This site on a bacterial four-helix bundle protein asks a binder to match two kinds of chemistry: a stretch of small and nonpolar side chains bordered by basic residues, and a neighbouring patch crowded with carboxylates. The structures and binding effects described here, however plausible, were all computed rather than measured.

Target: MNYQSYKDLDIYKKAHKLAIEIHELSFKLPKFEMYEEGNQIRRSSKSVTSNIVEGFGRRRYKAEFVRFLTYSLASCDETRDHLDTLFETKSLKDKDKHGYFCEEYDHLGEMITNFIKSVELGHKTRIEDRVVNHKFLEGLWLKK

Starting 67-residue minibinder: NEEKEERKLLRYFALYLEIRRKRRRRRAAGGEDDDDDEDFTAEELSELDPREARLFKRFVKEYRAAQ

The two are predicted to dock like this:
Amino acid sequence: MNYQSYKDLDIYKKAHKLAIEIHELSFKLPKFEMYEEGNQIRRSSKSVTSNIVEGFGRRRYKAEFVRFLTYSLASCDETRDHLDTLFETKSLKDKDKHGYFCEEYDHLGEMITNFIKSVELGHKTRIEDRVVNHKFLEGLWLKK
Amino acid sequence: NEEKEERKLLRYFALYLEIRRKRRRRRAAGGEDDDDDEDFTAEELSELDPREARLFKRFVKEYRAAQ
Repeated sequence: MNYQSYKDLDIYKKAHKLAIEIHELSFKLPKFEMYEEGNQIRRSSKSVTSNIVEGFGRRRYKAEFVRFLTYSLASCDETRDHLDTLFETKSLKDKDKHGYFCEEYDHLGEMITNFIKSVELGHKTRIEDRVVNHKFLEGLWLKK
Repeated sequence: NEEKEERKLLRYFALYLEIRRKRRRRRAAGGEDDDDDEDFTAEELSELDPREARLFKRFVKEYRAAQ
């Protein structure tokens, strides 16, 4: 039986955690941001997560999986831009929070990029030592 | 055939986003000021052969124009 779920993916776990933290941060911004950049960053951060879930649901087709993972990466980049805009407009004044989220989203972007590369290249030799991941990759591209 | 072309464009887009992320991290670390609009370096394009590098640059130009 295959126990794999999108919830087992490190990219999902990190994206989901960060989306919750961004959600909480957005309600501490100046009130007008409710309808402006705060709204946009809530949407983009949650899109990182939802695109991972959507890609995973289509994982049987490598092209579809990669497409949605790439959309997720784009949403990650968008969220990163929102953080800078919020800081530069002084809606987000806390330098430590800005630095934390920027580093976390940069790391998430790196993780998603590496995951896409793994999906595209089928790093089977590295994954073959893990039964669950080995079967997962076989399902993705060793089947026609 | 269209699937192979789409995957190539997605790989170019992912590479572009990776370059942007690395440039942001270098700026944050106080390194040289690599503007997102600057030409790509040989190191940034190191995974691409000369033909792919030209196609990648065209893709980025078209993407930027659509923004």

The binder's first helix spanned the site. Its Leu10, Phe13 and Leu17 covered the surface around target Thr70, Leu73 and Ala74, while its Arg20, Arg21, Arg24 and Arg25 faced the acids. Each mutant was compared with its parent, the best design up to that point.

## Mutant 1: K57I

K57I was predicted to be severely damaging. Binder Lys57, on the second helix, had no lasting contact with the target, yet the mutant could not be placed reliably. The contacts do not explain this loss.

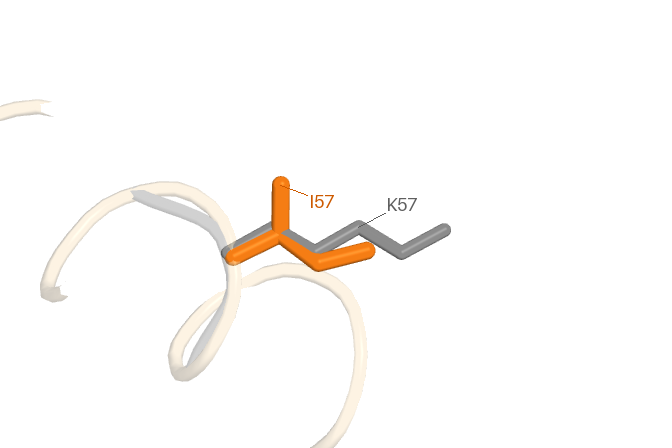
K57I, with no target residue close enough to draw; close-ups show old side chains in gray, new ones in orange and target residues in blue. Dashes in these pictures mark polar contacts in a single prediction; a bond that most other predictions lack is treated as absent in the text.

## Mutant 2: R24S

R24S was computed to be highly unfavorable. Binder Arg24 had lain against target Arg80 while forming salt bridges with target Asp77 and Asp106. Serine offers neither the reach nor the charge, which probably explains why no convincing complex emerged.

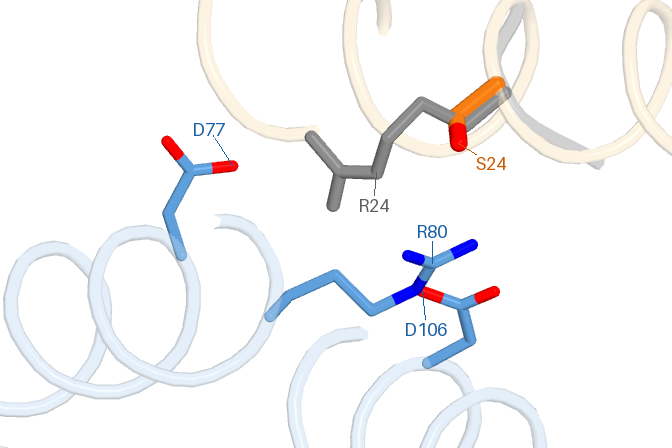
R24S overlaid on the parent's pose, with target Asp77, Arg80 and Asp106.

## Mutant 3: R25Y

The predicted effect of R25Y was negative. Tyrosine still rested against target Asp106, but the arginine's salt bridges to target Glu103 and Glu110 were gone. Packing alone apparently could not replace charge pairing.

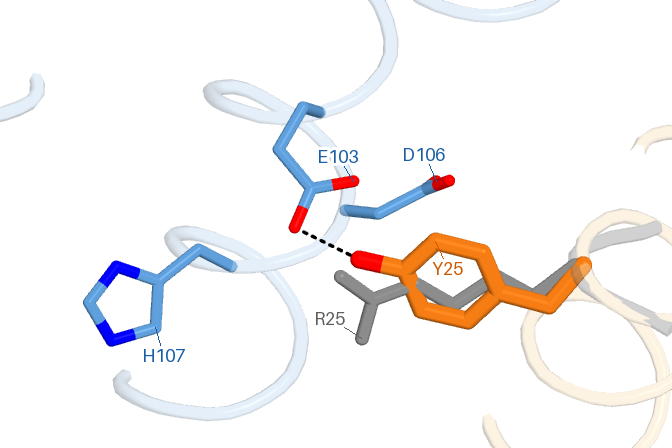
R25Y in the mutant's pose, with target Glu103, Asp106 and His107.

## Mutant 4: L10F

L10F was predicted to impair binding. Binder Leu10 had fitted against target Arg67 and Thr70, whereas the mutant's placement was uncertain. A larger, rigid ring may suit that surface less well.

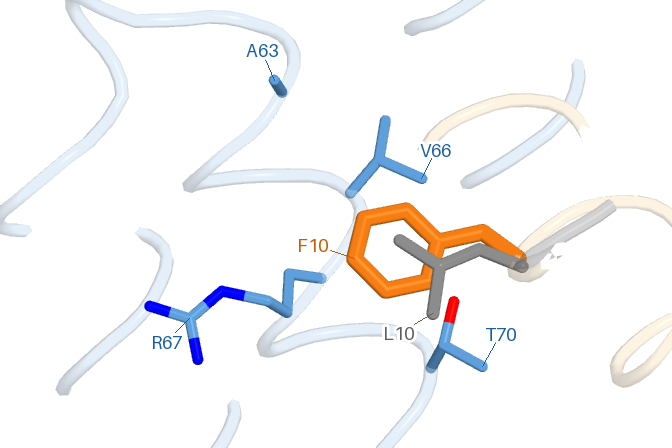
L10F on the parent's pose, with target Ala63, Val66, Arg67 and Thr70.

## Mutant 5: R20V and R21H

Together, R20V and R21H were far inferior by the score. Binder Arg20 had paired with target Asp77, and binder Arg21 had stretched along target Asp106, Gly109 and Glu110. No dependable binding mode remained, plausibly because shorter, largely neutral side chains complement these acids poorly, though neither change was tested alone.

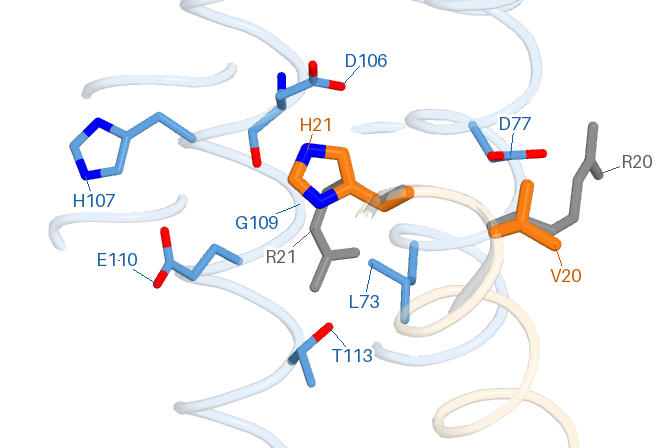
R20V and R21H on the parent's pose, with target residues including Asp77, Asp106 and Glu110.

## Mutant 6: R24Y

R24Y had a strongly negative predicted effect, leaving the complex poorly defined. Tyrosine retains bulk but cannot form the arginine's salt bridges to target Asp77 and Asp106. Taken with the serine result, this suggests that the position needs charge as well as length.

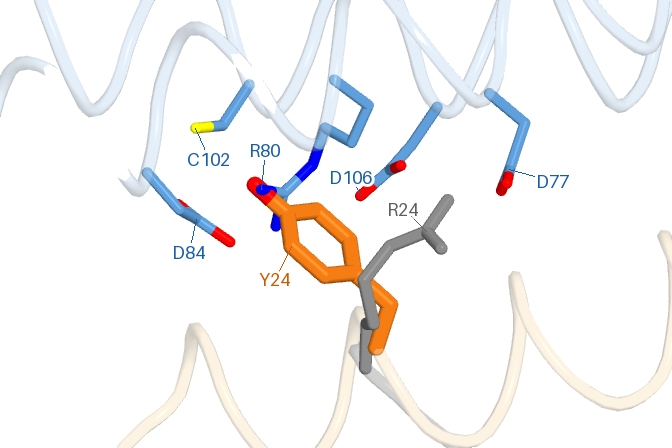
R24Y on the parent's pose, with target residues including Asp77, Arg80 and Asp106.

## Mutant 7: L17H and R25D

L17H with R25D was predicted to impair binding greatly. Binder Leu17 had nestled against target Leu73, Ala74 and Asp77, and binder Arg25 had paired with target glutamates; the mutant found no clear position. A polar ring at the first site or a repelled carboxylate at the second could be responsible, or both.

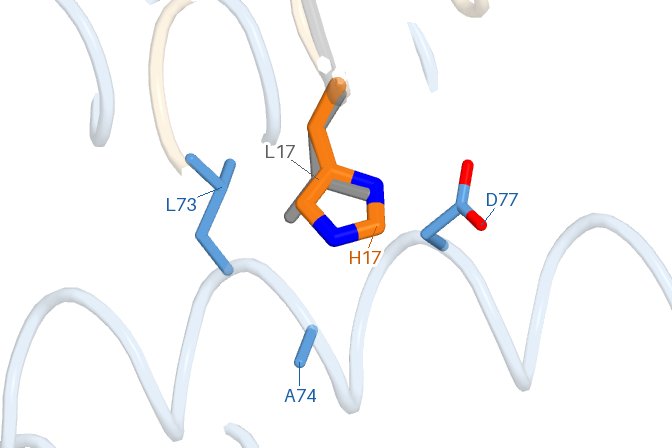
L17H on the parent's pose, with target Leu73, Ala74 and Asp77.

## Mutant 8: E3W

E3W was computed to be unfavorable. Near the start of the binder's first helix, glutamate and tryptophan both touched target Ala63. The large ring gained no new partner, and the contacts give no clear reason for the decline.

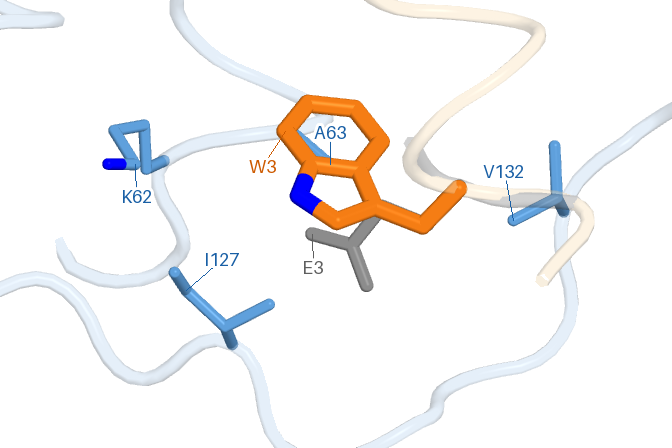
E3W in the mutant's pose, with target Lys62, Ala63, Ile127 and Val132.

## Mutant 9: L17F and E18M

Combining L17F and E18M was predicted to be very damaging. Binder Leu17 had sat mid-interface by target Leu73 and Ala74, while binder Glu18 only grazed target Thr113 and Lys117. The mutant's modelled arrangement was unreliable. Crowding by phenylalanine is plausible, but cannot be separated from the loss of the glutamate.

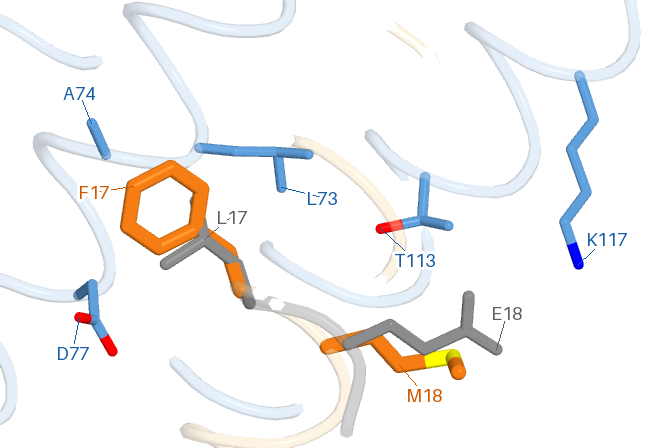
L17F and E18M, with target Leu73, Ala74, Asp77, Thr113 and Lys117.

## Mutant 10: A14V

A14V was predicted to improve binding greatly. Binder Ala14 had scarcely reached target Leu73, whereas valine packed against it. The added methyl groups probably filled a gap in the nonpolar face between binder Leu10 and Leu17. This mutant became the parent.

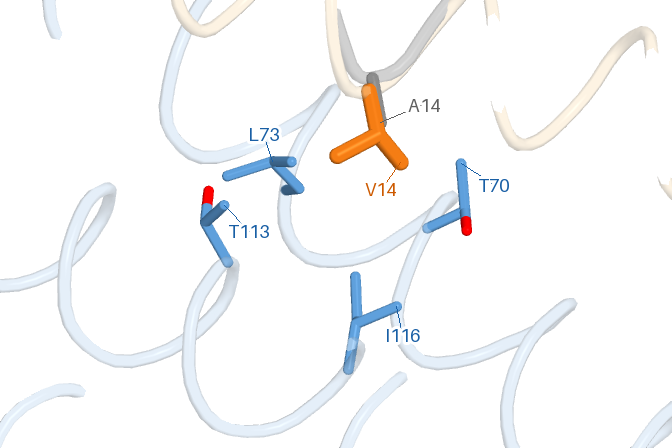
A14V in the mutant's pose, with target Thr70, Leu73, Thr113 and Ile116.

## Mutant 11: L9I

L9I was predicted to be tolerated, with essentially no effect. Binder Leu9, on the first helix, had no consistent partner, and isoleucine reached target Leu137. That contact apparently added little, and the change was not kept.

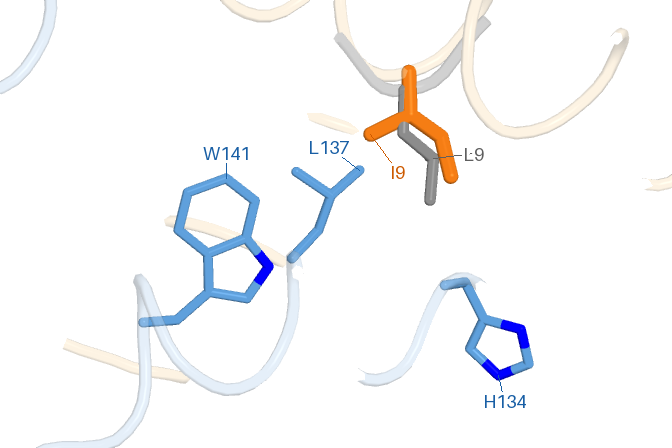
L9I, with target His134, Leu137 and Trp141.

## Mutant 12: R25E and A66Y

R25E with A66Y was inferior by the score. Binder residue 25 exchanged a salt bridge to target Glu110 for a like-charge approach to target Asp106, and binder Arg21 lost the hydrogen bond it made to target Thr113 in the parent. On the second helix, binder Ala66 had brushed target Trp141, but tyrosine found no stable partner. Repulsion is a likely cause, although neither change was isolated.

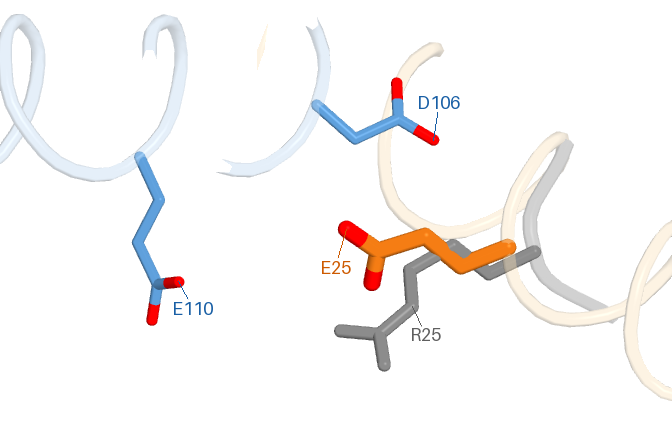
R25E, with target Asp106 and Glu110.

## Mutant 13: A28R

A28R was predicted to be advantageous. Binder Ala28, late in the first helix, had made no persistent contact. The binder shifted, and the arginine lay against target Cys102 and formed salt bridges with target Glu103 and Asp106, presumably outweighing its closeness to the positive target Arg80. The change was carried forward.

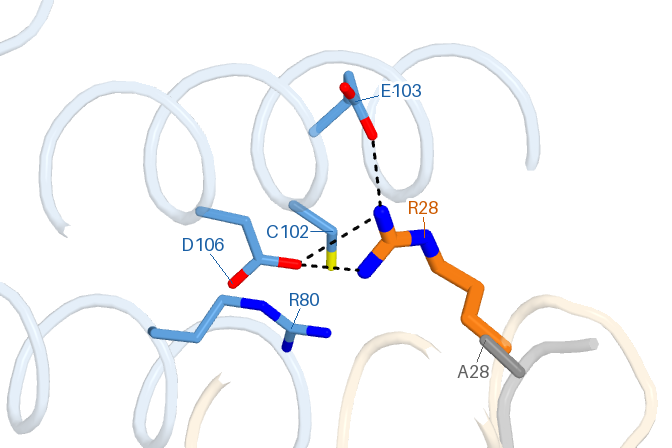
A28R, with target Arg80, Cys102, Glu103 and Asp106.

## Mutant 14: R21S and R24Y

R21S plus R24Y was computed to be strongly unfavorable. Binder Arg21 had lain along target Asp106 and Gly109 and hydrogen-bonded to target Thr113, while binder Arg24 still bridged target Asp77 and Asp106. The mutant had no credible docking arrangement. R24Y alone had done the same to an earlier parent, so the serine's share is unknown.

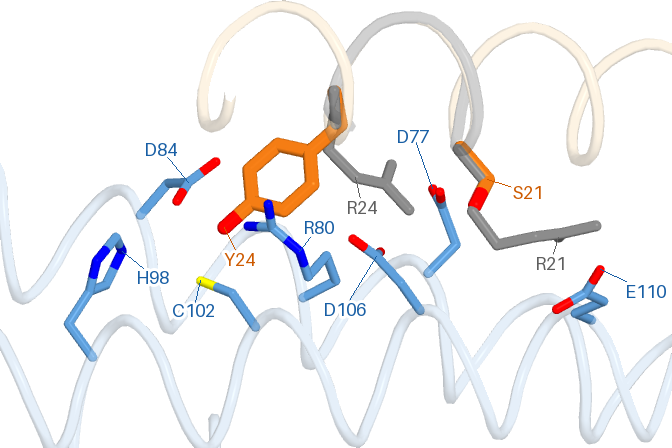
R21S and R24Y on the parent's pose, with target residues including Asp77, Arg80, Asp106 and Glu110.

## Mutant 15: F13L and D37S

The predicted effect of F13L with D37S was positive. Binder Leu13 kept the phenylalanine's contact with target Thr70 but gave up target Ala74; loop residue 37 of the binder had no regular partner before or after. Elsewhere, binder Arg20 settled against target Asp77 and binder Arg27 gained a salt bridge to target Asp84, although binder Asp35 also approached that acid. A smaller side chain may have eased the helix into place, or less negative charge may have helped. Both changes were kept, and neither can be credited alone.

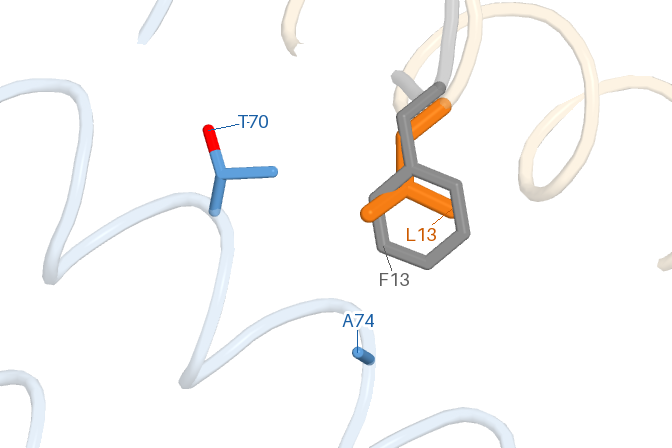
F13L, with target Thr70 and Ala74.

## Mutant 16: A66S

A66S was computed to be roughly neutral. Neither side chain engaged the target from this end of the binder's second helix, and the parent was retained.

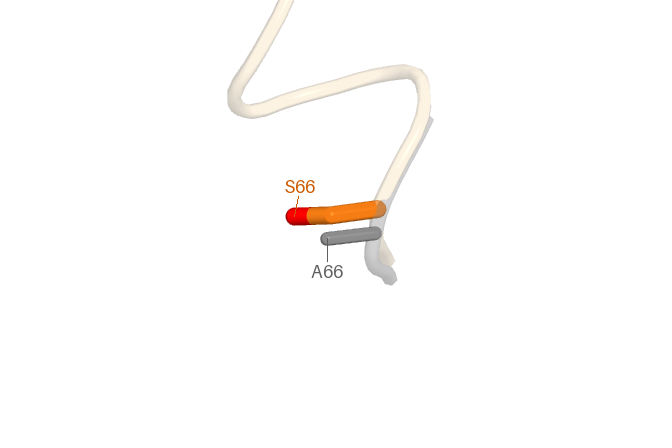
A66S, with no target residue near enough to draw.

## Mutant 17: L13N and D35R

L13N with D35R was predicted to be damaging. In the binder's loop, Arg35 replaced a like-charge approach with salt bridges to target Asp84 and Glu88. Binder Asn13 still touched target Thr70, and binder Val14 gained contact with target Ile116. These contacts do not explain the decline; perhaps burying a polar amide cost more than the loop gained, but the changes were not separated.

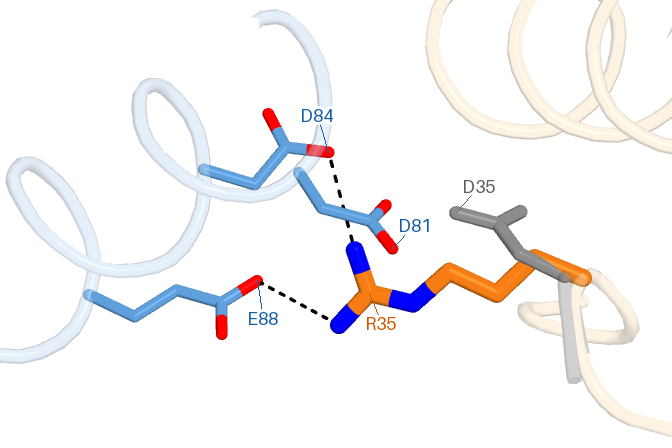
D35R, with target Asp81, Asp84 and Glu88.

## The resulting design

The best design was mutant 15, carrying F13L, A14V, A28R and D37S. It was predicted to bind far better than the start, with a confidently modelled interface.

Final sequence: NEEKEERKLLRYLVLYLEIRRKRRRRRRAGGEDDDDSEDFTAEELSELDPREARLFKRFVKEYRAAQ

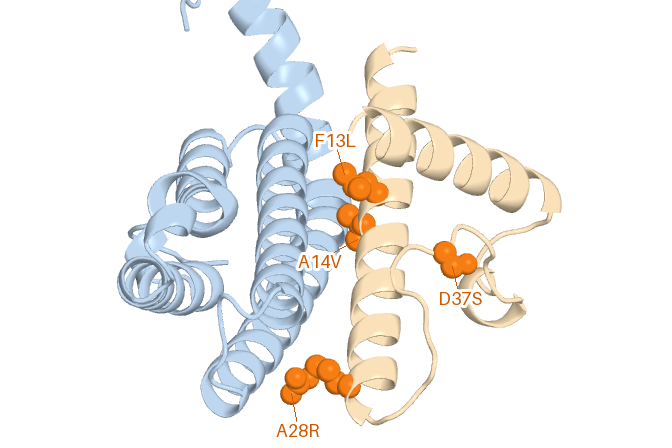
The final complex, with the target pale blue, the binder pale orange and the side chains changed by F13L, A14V, A28R and D37S as orange spheres.

The predictions favor a binder helix whose face runs from aliphatic to basic. Leucines at binder positions 10, 13 and 17 and valine at 14 suited the surface around target Thr70 and Leu73, with the valine giving the largest predicted gain from a single change.

The acidic patch favors long, positive side chains. The evidence was strongest for binder Arg24, between target Asp77 and Asp106. Around it, binder Arg20 paired with target Asp77 and Asp81, Arg25 with target Glu110 and Arg27 with target Asp84, while Arg21 hydrogen-bonded to target Thr113. Binder Arg28 was also favored, though in the final model it kept its contact with target Cys102 without its earlier salt bridges.

The predictions argue against replacing binder Arg24 or Arg25, placing large aromatics at binder positions 3 or 10, or exchanging Lys57 for isoleucine. Less certainly, because the changes came in pairs, they also disfavor rings at 17, a polar residue at 13, and shorter side chains at 20 and 21.